# Antibody Recognition of a DUF4183 Domain-Containing Protein

The target is a DUF4183 domain-containing protein from Bacillales: MALKIMKLAVFATTNVTANPVVSTFFYENAAQVVGAGTITIPVESFWTDTGANASTLPALTTNNSFFNVFINGIQQMGNLLAYTPGDTGTGQLVVTVPEGSTVEAGVPIVLSVTNYTPAAATDILT

The starting antibody Fv, numbered sequentially along each chain: VH: EVQLVESGGGLVQPGGSLRLSCAASGYDFSGYSSNWVRQAPGKGLEWVGDITPGNDETNYNQNFKDRFTISRDKSKNTAYLQMNSLRAEDTAVYYCARGFAKGRGGLVISYWGQGTLVTVSS VL: DIQMTQSPSSLSASVGDRVTITCRASESISDDGRNFLNWFQQKPGKAPKLLIYSASRLQSGVPSRFSGSGSGTDFTLTISSLQPEDFATYYCHQSYDTVGAFGQGTKVEIK

Backbone model:
């Protein structure tokens, strides 16, 4: 005996939101660094984009985040950067200055951190 | 929590030497400057010098010339102040302090230890 | 060397009073809108504590009754409503050059 099943017509509409959160941090290089060397910037050395003191470098959302660093407006290659999230005393950015390069005192260093919290809502119509 | 603990203070004769230690915990030691500041009995604060993150560059108050040397051991989270040719006027409480840069040339000394007393007398 | 002079050397005030301490540098310690002036509080027998840096920026954990202002050579620390725990000696500190210098201190006594 075969079971007969009526085939249901199903339509779905999915609304997707990316929900980006961007945190921007500003630092002015304290002293000249001639490569090979490093620039180590603890979180409280940064200002936020409103000019307030920075106190936390945000955690990076797994598979839904990135960060960029700009020195004097020039984006830096990721292999020169080490980002440690955390509060005061822990959070920091380390920039490697390779041999043959120099970062002058007073040069602006900008850190931009983008985290997404994607969401999807599906409406099913029968 | 941030903790800075000075040790190595004590009584020393004029012309003698002493090495102070500052054990740090509760923060990323390599990312902050280590500063030495002293205070003679009944007097104000006097900055002695620092060692800065990255290249471990040292800076000194000219009043100490070549008598004092600052160093650090990142593997032990410890900063040192080597004091030589000590004089009676070097009698003071010596504080270790954590600092960070707030822009070009803007050292901010954020946390201090309890200090260690150095007495230079015959 | 940059000399730092505080005024007054000492003062007495009542709980709830507004207290103002001034700090003068012998030459400008400001550059491009940035102020290299910090304020510290030291209670008897204790290490100094950072209150304000960059002239006006409040350190984490410091009560909002503390504020700082000024630029160039003249700077001010204000306690808007003095509390019993605020009796201490206050120092300004310039971080404009590598030497760095503290003012001589201002002792605040509670009546």
């Amino acid at each position: 005996m075969a079971l007969k099943i009526m085939k249901l017509a199903v339509f779905a509409t999915t609304n997707v939101t990316a929900n980006p959160v961007v945190s921007t941090f500003f630092y002015e290089n304290a002293a000249q660094v001639v490569g090979a060397g490093t620039i180590t910037i603890p979180v409280e050395s940064f200002w936020t984009d409103t000019g307030a003191n920075a106190s936390t470098l945000p955690a990076l959302t797994t598979n839904n985040s990135f960060f960029n660093v700009f020195i004097n407006g020039i984006q830096q290659m990721g292999n020169l950067l080490a980002y440690t999230p955390g509060d005061t005393g822990t959070g920091q950015l380390v920039v490697t200055v390779p041999e043959g390069s120099t970062v002058e005192a007073g040069v602006p260093i900008v850190l931009s951190v983008t985290n997404y919290t994607p969401a999807a809502a599906t409406d099913i119509l029968t | 929590e941030v903790q800075l603990v000075e040790s190595g203070g004590g009584l020393v004769q004029p012309g003698g030497s002493l090495r102070l230690s500052c054990a740090a915990s509760g923060y990323d030691f390599s990312g902050y400057s280590s500063n030495w500041v002293r205070q003679a009995p009944g007097k104000g604060l006097e900055w002695v010098g620092d060692i800065t993150p990255g290249n471990d560059e040292t800076n000194y108050n000219q009043n100490f010339k070549d008598r004092f040397t600052i160093s650090r051991d990142k593997s032990k989270n410890t900063a040192y102040l080597q004091m030589n040719s000590l004089r009676a006027e070097d009698t003071a409480v010596y504080y270790c302090a954590r600092g960070f840069a707030k822009g070009r040339g803007g050292l901010v000394i954020s946390y201090w230890g309890q200090g260690t007393l150095v007495t230079v007398s015959s | 060397d940059i000399q730092m002079t505080q005024s007054p050397s000492s003062l007495s005030a009542s709980v709830g009073d507004r207290v103002t301490i001034t700090c003068r540098a012998s030459e400008s310690i400001s550059d491009d809108g940035r102020n290299f002036l910090n304020w510290f509080q030291q209670k008897p027998g204790k290490a100094p504590k950072l209150l304000i840096y960059s002239a006006s920026r409040l350190q984490s954990g410091v009560p909002s009754r503390f504020s700082g202002s000024g630029s160039g050579t003249d700077f001010t620390l204000t306690i808007s409503s003095l509390q019993p725990e605020d009796f201490a000696t206050y120092y300004c500190h310039q971080s404009y050059d590598t030497v760095g210098a503290f003012g001589q201190g201002t002792k605040v006594e509670i009546k």

All structures and binding effects described here are computed rather than measured.

## Trial 1: heavy-chain P53E, light-chain Y53L

The predicted affinity conferred by heavy-chain P53E with light-chain Y53L exceeds that of the starting design. In CDR-H2, Pro53 only grazes target Thr40, whereas the longer glutamate rests against it. In the light-chain framework, leucine keeps the contact that tyrosine makes with target Asn53, so an aromatic ring seems unnecessary there. Neither replacement can be credited alone, and both are carried forward as the baseline.

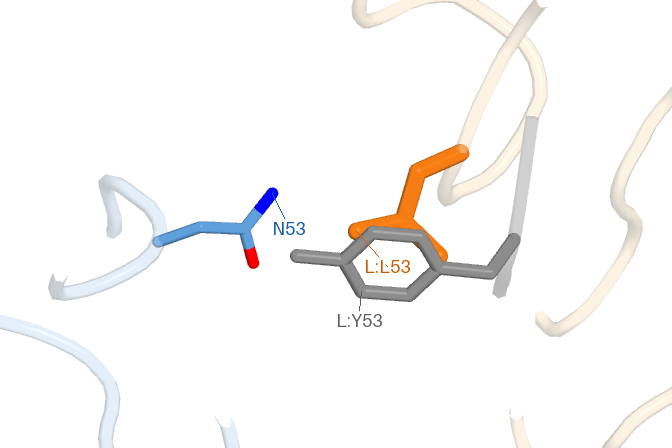
Light-chain Y53L beside target Asn53, with the old side chain gray, the new one orange and the target blue. Here and below, any dashes link polar atoms that lie close in one sampled model; only those that persist from model to model count as bonds in the text.

## Trial 2: heavy-chain G54D/S110D, light-chain R57P

Engineered into the baseline, heavy-chain G54D/S110D and light-chain R57P are predicted to loosen binding greatly. Proline cannot offer the hydrogen bond that Arg57 in CDR-L2 makes to the backbone of target Gly51. Heavy-chain Gly54 and Ser110 have little or no target contact to lose. The variant cannot be placed reliably on the target, so the cause stays uncertain, and the baseline stands.

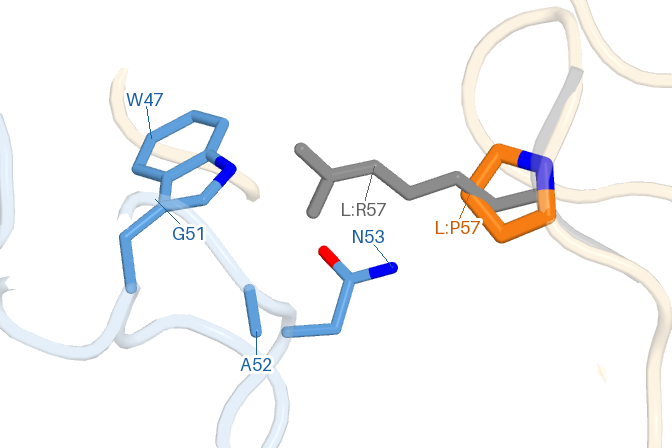
Light-chain R57P near target Trp47, Gly51 and Asn53, with the variant laid onto the baseline pose.

## Trial 3: heavy-chain G31L/Y32H/R98T

G31L/Y32H/R98T is likely a major setback. In the baseline, Tyr32 of CDR-H1 lies against target Pro42, Glu44 and Gly89, hydrogen bonding to Glu44 and the Gly89 backbone. Arg98 of CDR-H3 forms a salt bridge with the same glutamate. Histidine has less reach than tyrosine, threonine has no charge, and leucine adds bulk where Gly31 skims the target. No dependable complex emerges, plausibly because Glu44 is left poorly partnered, and the set is dropped.

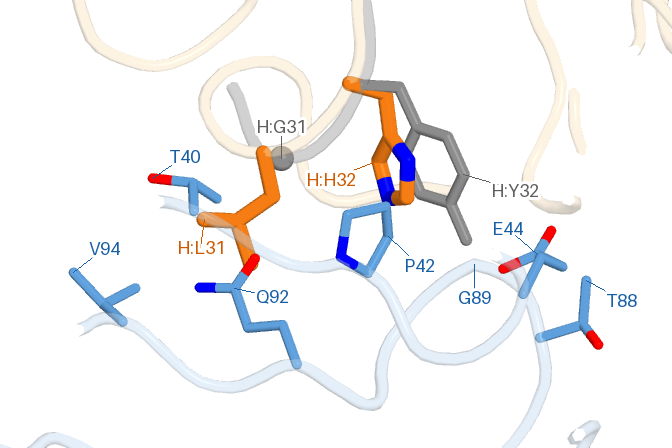
Heavy-chain G31L/Y32H overlaid on the baseline pose near target Thr40, Pro42, Glu44 and Gly89.

## Trial 4: heavy-chain D28Y/F100S/A101S

The model suggests that D28Y/F100S/A101S leaves affinity far lower than before. Asp28 of CDR-H1 hydrogen bonds to target Gln92 and, backbone to backbone, to Gly89. In CDR-H3, Phe100 covers target Glu44 and Ser45, while the Ala101 backbone bonds to Ser45. Serine cannot supply the broad face of a phenyl ring, which may contribute to the loss, although the new contacts are unresolved. The baseline is unchanged.

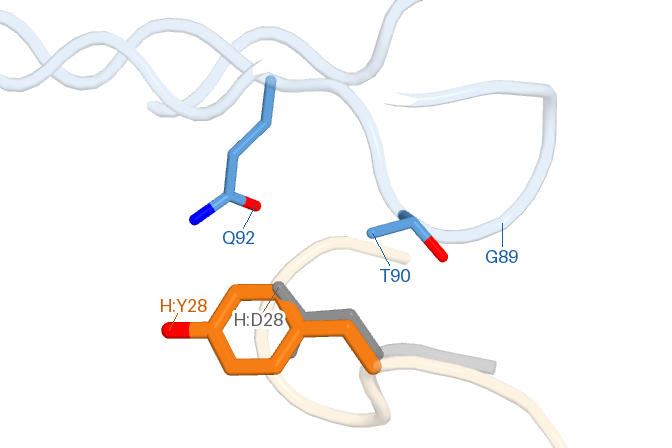
Heavy-chain D28Y overlaid on the baseline pose near target Gly89, Thr90 and Gln92.

## Trial 5: heavy-chain Y27N/F100G/G105F

With Y27N/F100G/G105F, predicted affinity is sharply diminished versus the baseline. The binder gives up the rings of Tyr27, which leans on target Gly89, and Phe100, over target Glu44 and Ser45. It gains a ring at position 105, where glycine just brushes target Ala30. Lost packing and new crowding are both possible explanations, but no trustworthy arrangement is found, and nothing is kept.

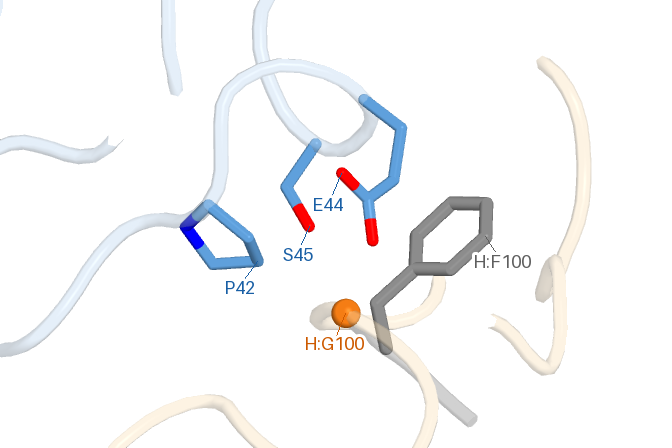
Heavy-chain F100G beside target Pro42, Glu44 and Ser45.

## Trial 6: heavy-chain G54D, light-chain S56D

The computed affinity conferred by heavy-chain G54D with light-chain S56D trails that of the baseline. Gly54 in CDR-H2 scarcely meets target Thr38 and Thr40, whereas aspartate touches Ile39 and hydrogen bonds to the Thr40 backbone. Light-chain position 56 has no lasting contact before or after. The contacts thus do not explain the decline. Stripping water from a carboxylate may cost more than the new bond repays. The pair is discarded.

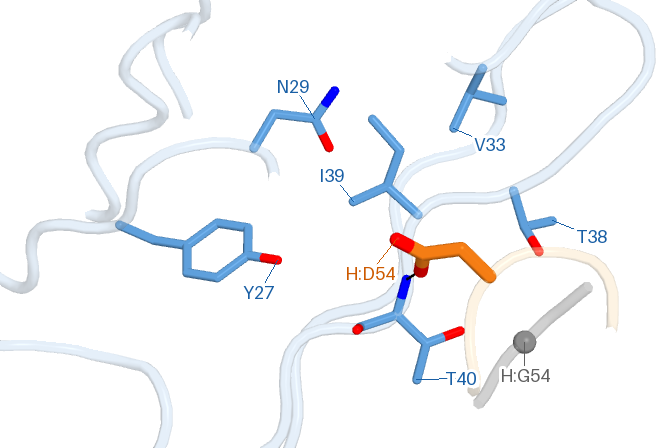
Heavy-chain G54D beside target Thr38, Ile39 and Thr40.

## Trial 7: heavy-chain F100L/R104Y, light-chain R34Y

Introduced into the baseline, heavy-chain F100L/R104Y and light-chain R34Y greatly weaken modelled binding. In the baseline, target Glu28 forms a salt bridge with Arg34 of CDR-L1 and a hydrogen bond with the backbone of heavy-chain Arg104. Arg34 also rests on target Trp47. Tyrosines remove positive charge from this acidic site, and leucine lacks the flat face of Phe100. Either could explain the absence of a well-defined complex, and the baseline stays.

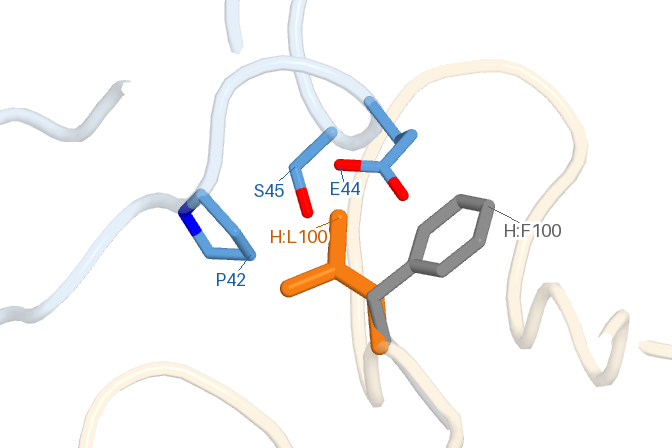
Heavy-chain F100L overlaid on the baseline pose near target Pro42, Glu44 and Ser45.

## Trial 8: heavy-chain G31Y/Y32N/G103V

G31Y/Y32N/G103V is likely a large step backward. Asparagine is probably too short to reproduce the packing and hydrogen bonds of Tyr32 around target Glu44, and a tyrosine one position earlier does not appear to compensate. Valine adds a branched side chain where Gly103 passes close to target Glu28 and Trp47. The variant has no reliable placement to test these ideas against and is set aside.

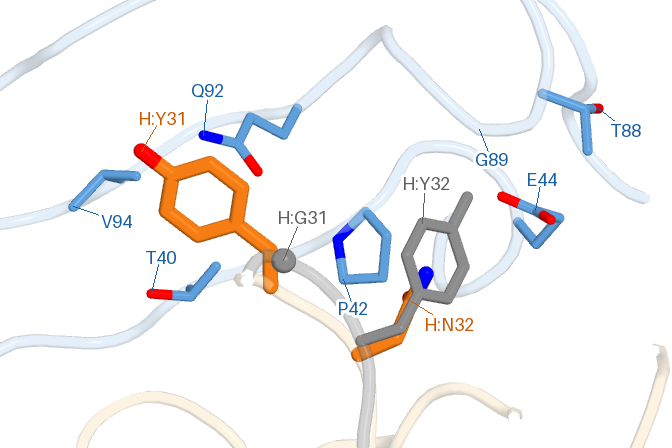
Heavy-chain G31Y/Y32N overlaid on the baseline pose near target Pro42, Glu44, Gly89 and Gln92.

## Trial 9: heavy-chain G54D/A101P

According to the model, G54D/A101P leaves affinity much lower than before. In the baseline, Gly54 barely reaches the target, and Ala101 bonds through its backbone to target Ser45. Both replacements restrict backbone freedom, and the resulting complex is too uncertain to read. G54D has now appeared in several losing combinations, which casts suspicion on it without isolating it. Neither is adopted here.

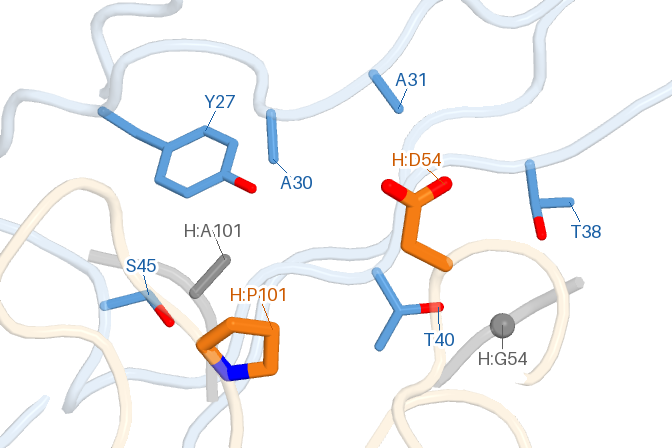
Heavy-chain G54D/A101P with target Tyr27, Ala30, Thr38, Thr40 and Ser45.

## Trial 10: heavy-chain D28T/G54D

For D28T/G54D, expected affinity is greatly diminished relative to the baseline. The antibody shifts on the target. Thr28 loses the bonds that aspartate makes to target Gly89 and Gln92, and heavy-chain Tyr27 and Tyr32 no longer press against Gly89. Asp54 only skims target Thr38, Ile39 and Thr40. A new hydrogen bond from light-chain Ser54 to target Asn53 apparently cannot make up the difference, and the baseline holds.

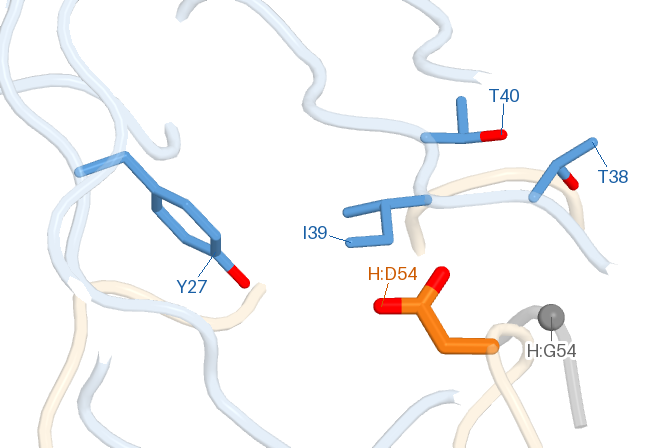
Heavy-chain G54D near target Thr38, Ile39 and Thr40, with the old binder laid onto the new pose.

## Trial 11: heavy-chain A101L/K102R/G103N

The predicted affinity conferred by A101L/K102R/G103N falls far short of the baseline's. Lys102 of CDR-H3 hydrogen bonds to the backbones of target Glu44 and Phe46 and to Asn53, while lying along Ser45 and Trp47. Arginine keeps the charge, but its broad guanidinium group may not fit a site suited to a compact ammonium group. Both neighbours also grow, and without a credible complex their effects cannot be separated. All are dropped.

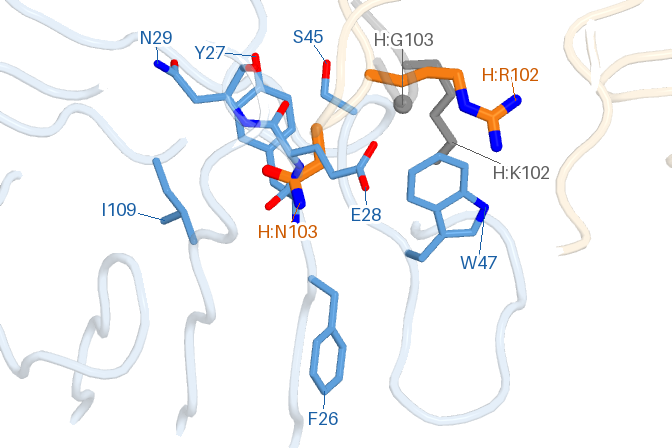
Heavy-chain K102R/G103N overlaid on the baseline pose near target Glu28, Ser45, Phe46 and Trp47.

## Trial 12: heavy-chain D28T/A101P, light-chain R57P

Engineered into the baseline, heavy-chain D28T/A101P and light-chain R57P are predicted to tighten binding. Pro101 keeps the backbone bond to target Ser45 and adds ring contacts with target Tyr27 and Ala30. Heavy-chain Thr28 gives up the bonds to target Gly89 and Gln92, the CDR-H1 tyrosines lose their packing against Gly89, and light-chain Pro57 forfeits the bond to target Gly51. Meanwhile, target Asn53 gains packing from heavy-chain Lys102 and a bond from the light-chain Leu53 backbone, and light-chain Ser54 settles against target Trp47.

Closer fit around CDR-H3 and the light chain seems to outweigh the losses. Each of these replacements fares badly in an earlier combination with G54D, which further implicates that aspartate. All three enter the baseline.

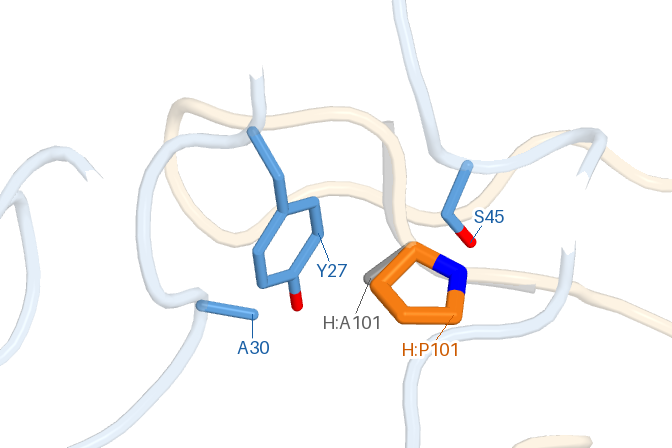
Heavy-chain A101P beside target Tyr27, Ala30 and Ser45.

## Trial 13: heavy-chain F100W/G103K, light-chain L53R

Heavy-chain F100W/G103K with light-chain L53R is likely a severe setback. Tryptophan enlarges the ring over target Glu44 and Ser45, lysine replaces a glycine close to target Glu28, and arginine replaces the leucine that lies against target Asn53. Added bulk may overwhelm any attraction between the lysine and Glu28, although no firm geometry is available to show it. The baseline is retained.

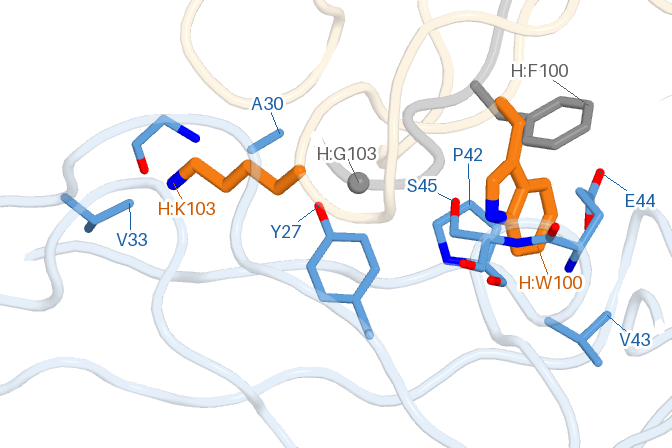
Heavy-chain F100W/G103K overlaid on the baseline pose near target Tyr27, Ala30, Glu44 and Ser45.

## Trial 14: heavy-chain R104N/G105I

The model suggests that R104N/G105I leaves affinity far below where it was. In this baseline, Arg104 only grazes target Glu28 and Gly105 has no persistent contact, so direct contacts do not explain why the complex becomes ill-defined. The CDR-H3 loop may depend on backbone angles that glycine allows, or on positive charge near Glu28. The pair is not kept.

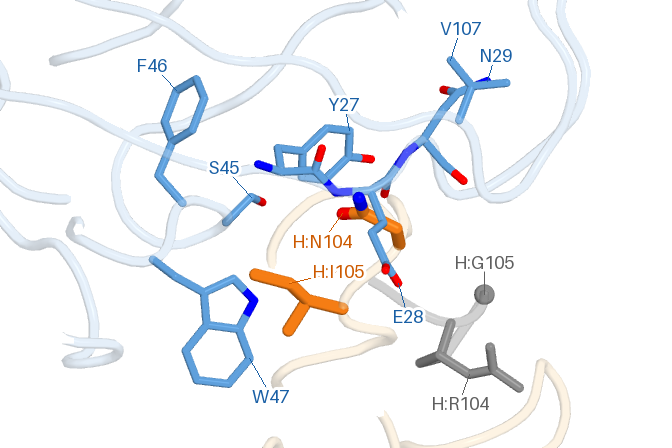
Heavy-chain R104N/G105I overlaid on the baseline pose near target Tyr27, Glu28, Asn29 and Trp47.

## Trial 15: heavy-chain E57K/L107I

With E57K/L107I, predicted affinity is improved over the baseline. Glu57 in CDR-H2 makes no lasting contact, whereas lysine reaches target Ala31. The charge reversal may also suit a target that is acidic overall. Position 107 has no stable target contact with either residue, but could influence the shape of CDR-H3, where Lys102 trades its packing against target Asn53 for a backbone hydrogen bond to Trp47. The contributions are not separable, and both replacements are carried forward.

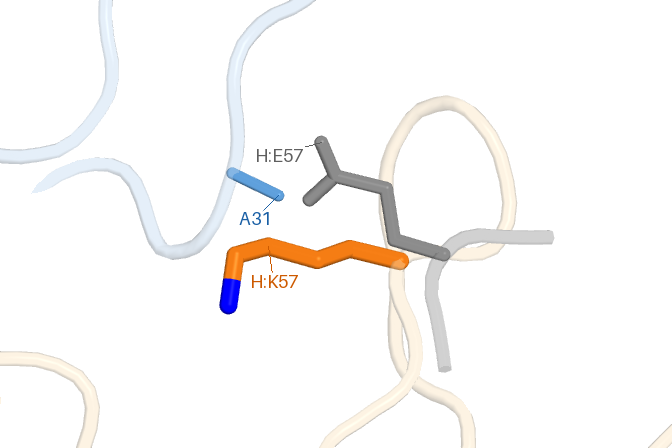
Heavy-chain E57K beside target Ala31, with the old binder laid onto the new pose.

## The resulting design

The best design combines heavy-chain D28T/P53E/E57K/A101P/L107I with light-chain Y53L/R57P. Its interface is modelled with confidence, and it is predicted to bind far better than the starting antibody.

Its sequence: VH: EVQLVESGGGLVQPGGSLRLSCAASGYTFSGYSSNWVRQAPGKGLEWVGDITEGNDKTNYNQNFKDRFTISRDKSKNTAYLQMNSLRAEDTAVYYCARGFPKGRGGIVISYWGQGTLVTVSS VL: DIQMTQSPSSLSASVGDRVTITCRASESISDDGRNFLNWFQQKPGKAPKLLILSASPLQSGVPSRFSGSGSGTDFTLTISSLQPEDFATYYCHQSYDTVGAFGQGTKVEIK

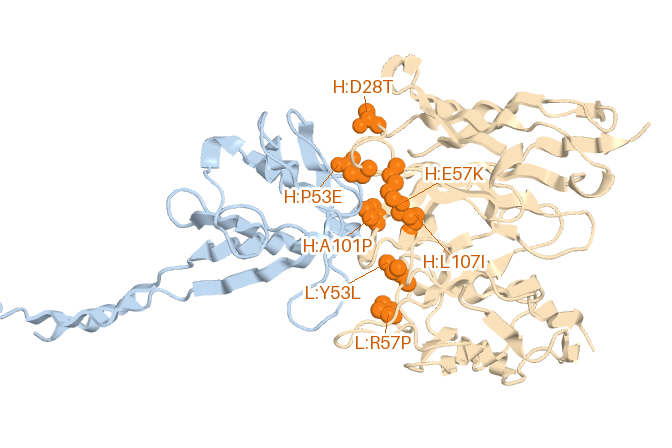
The whole final complex, with the target pale blue, the binder pale orange and the side chains that differ from the start as orange spheres.

## What the target asks of a binder

The predictions favor an interface centred on target Glu44, Ser45 and Trp47. On the heavy chain, this calls for a hydrogen-bonding aromatic at 32 and arginine at 98 to partner Glu44, a phenyl ring at 100, and lysine at 102 to engage the target backbone. Proline at 101 supplies compact nonpolar contact with target Tyr27 and Ala30. On the light chain, Arg34 pairs with target Glu28 and joins Phe36 against Trp47, while Leu53 and Ser54 hold target Asn53. In CDR-H2, polar Glu53 and Asn55 bond to the backbones of target Thr40 and Val34, and the long Lys57 reaches target Ala31.

The predictions disfavor aspartate at heavy-chain 54, larger residues at heavy-chain Gly31, Gly103 and Gly105, replacement of heavy-chain Tyr32, Phe100 or Lys102, and removal of the arginines facing the target's glutamates. These cautions are inferred from combined replacements. Contacts with target Gly89, Gln92 and Gly51 appear expendable when the central fit improves.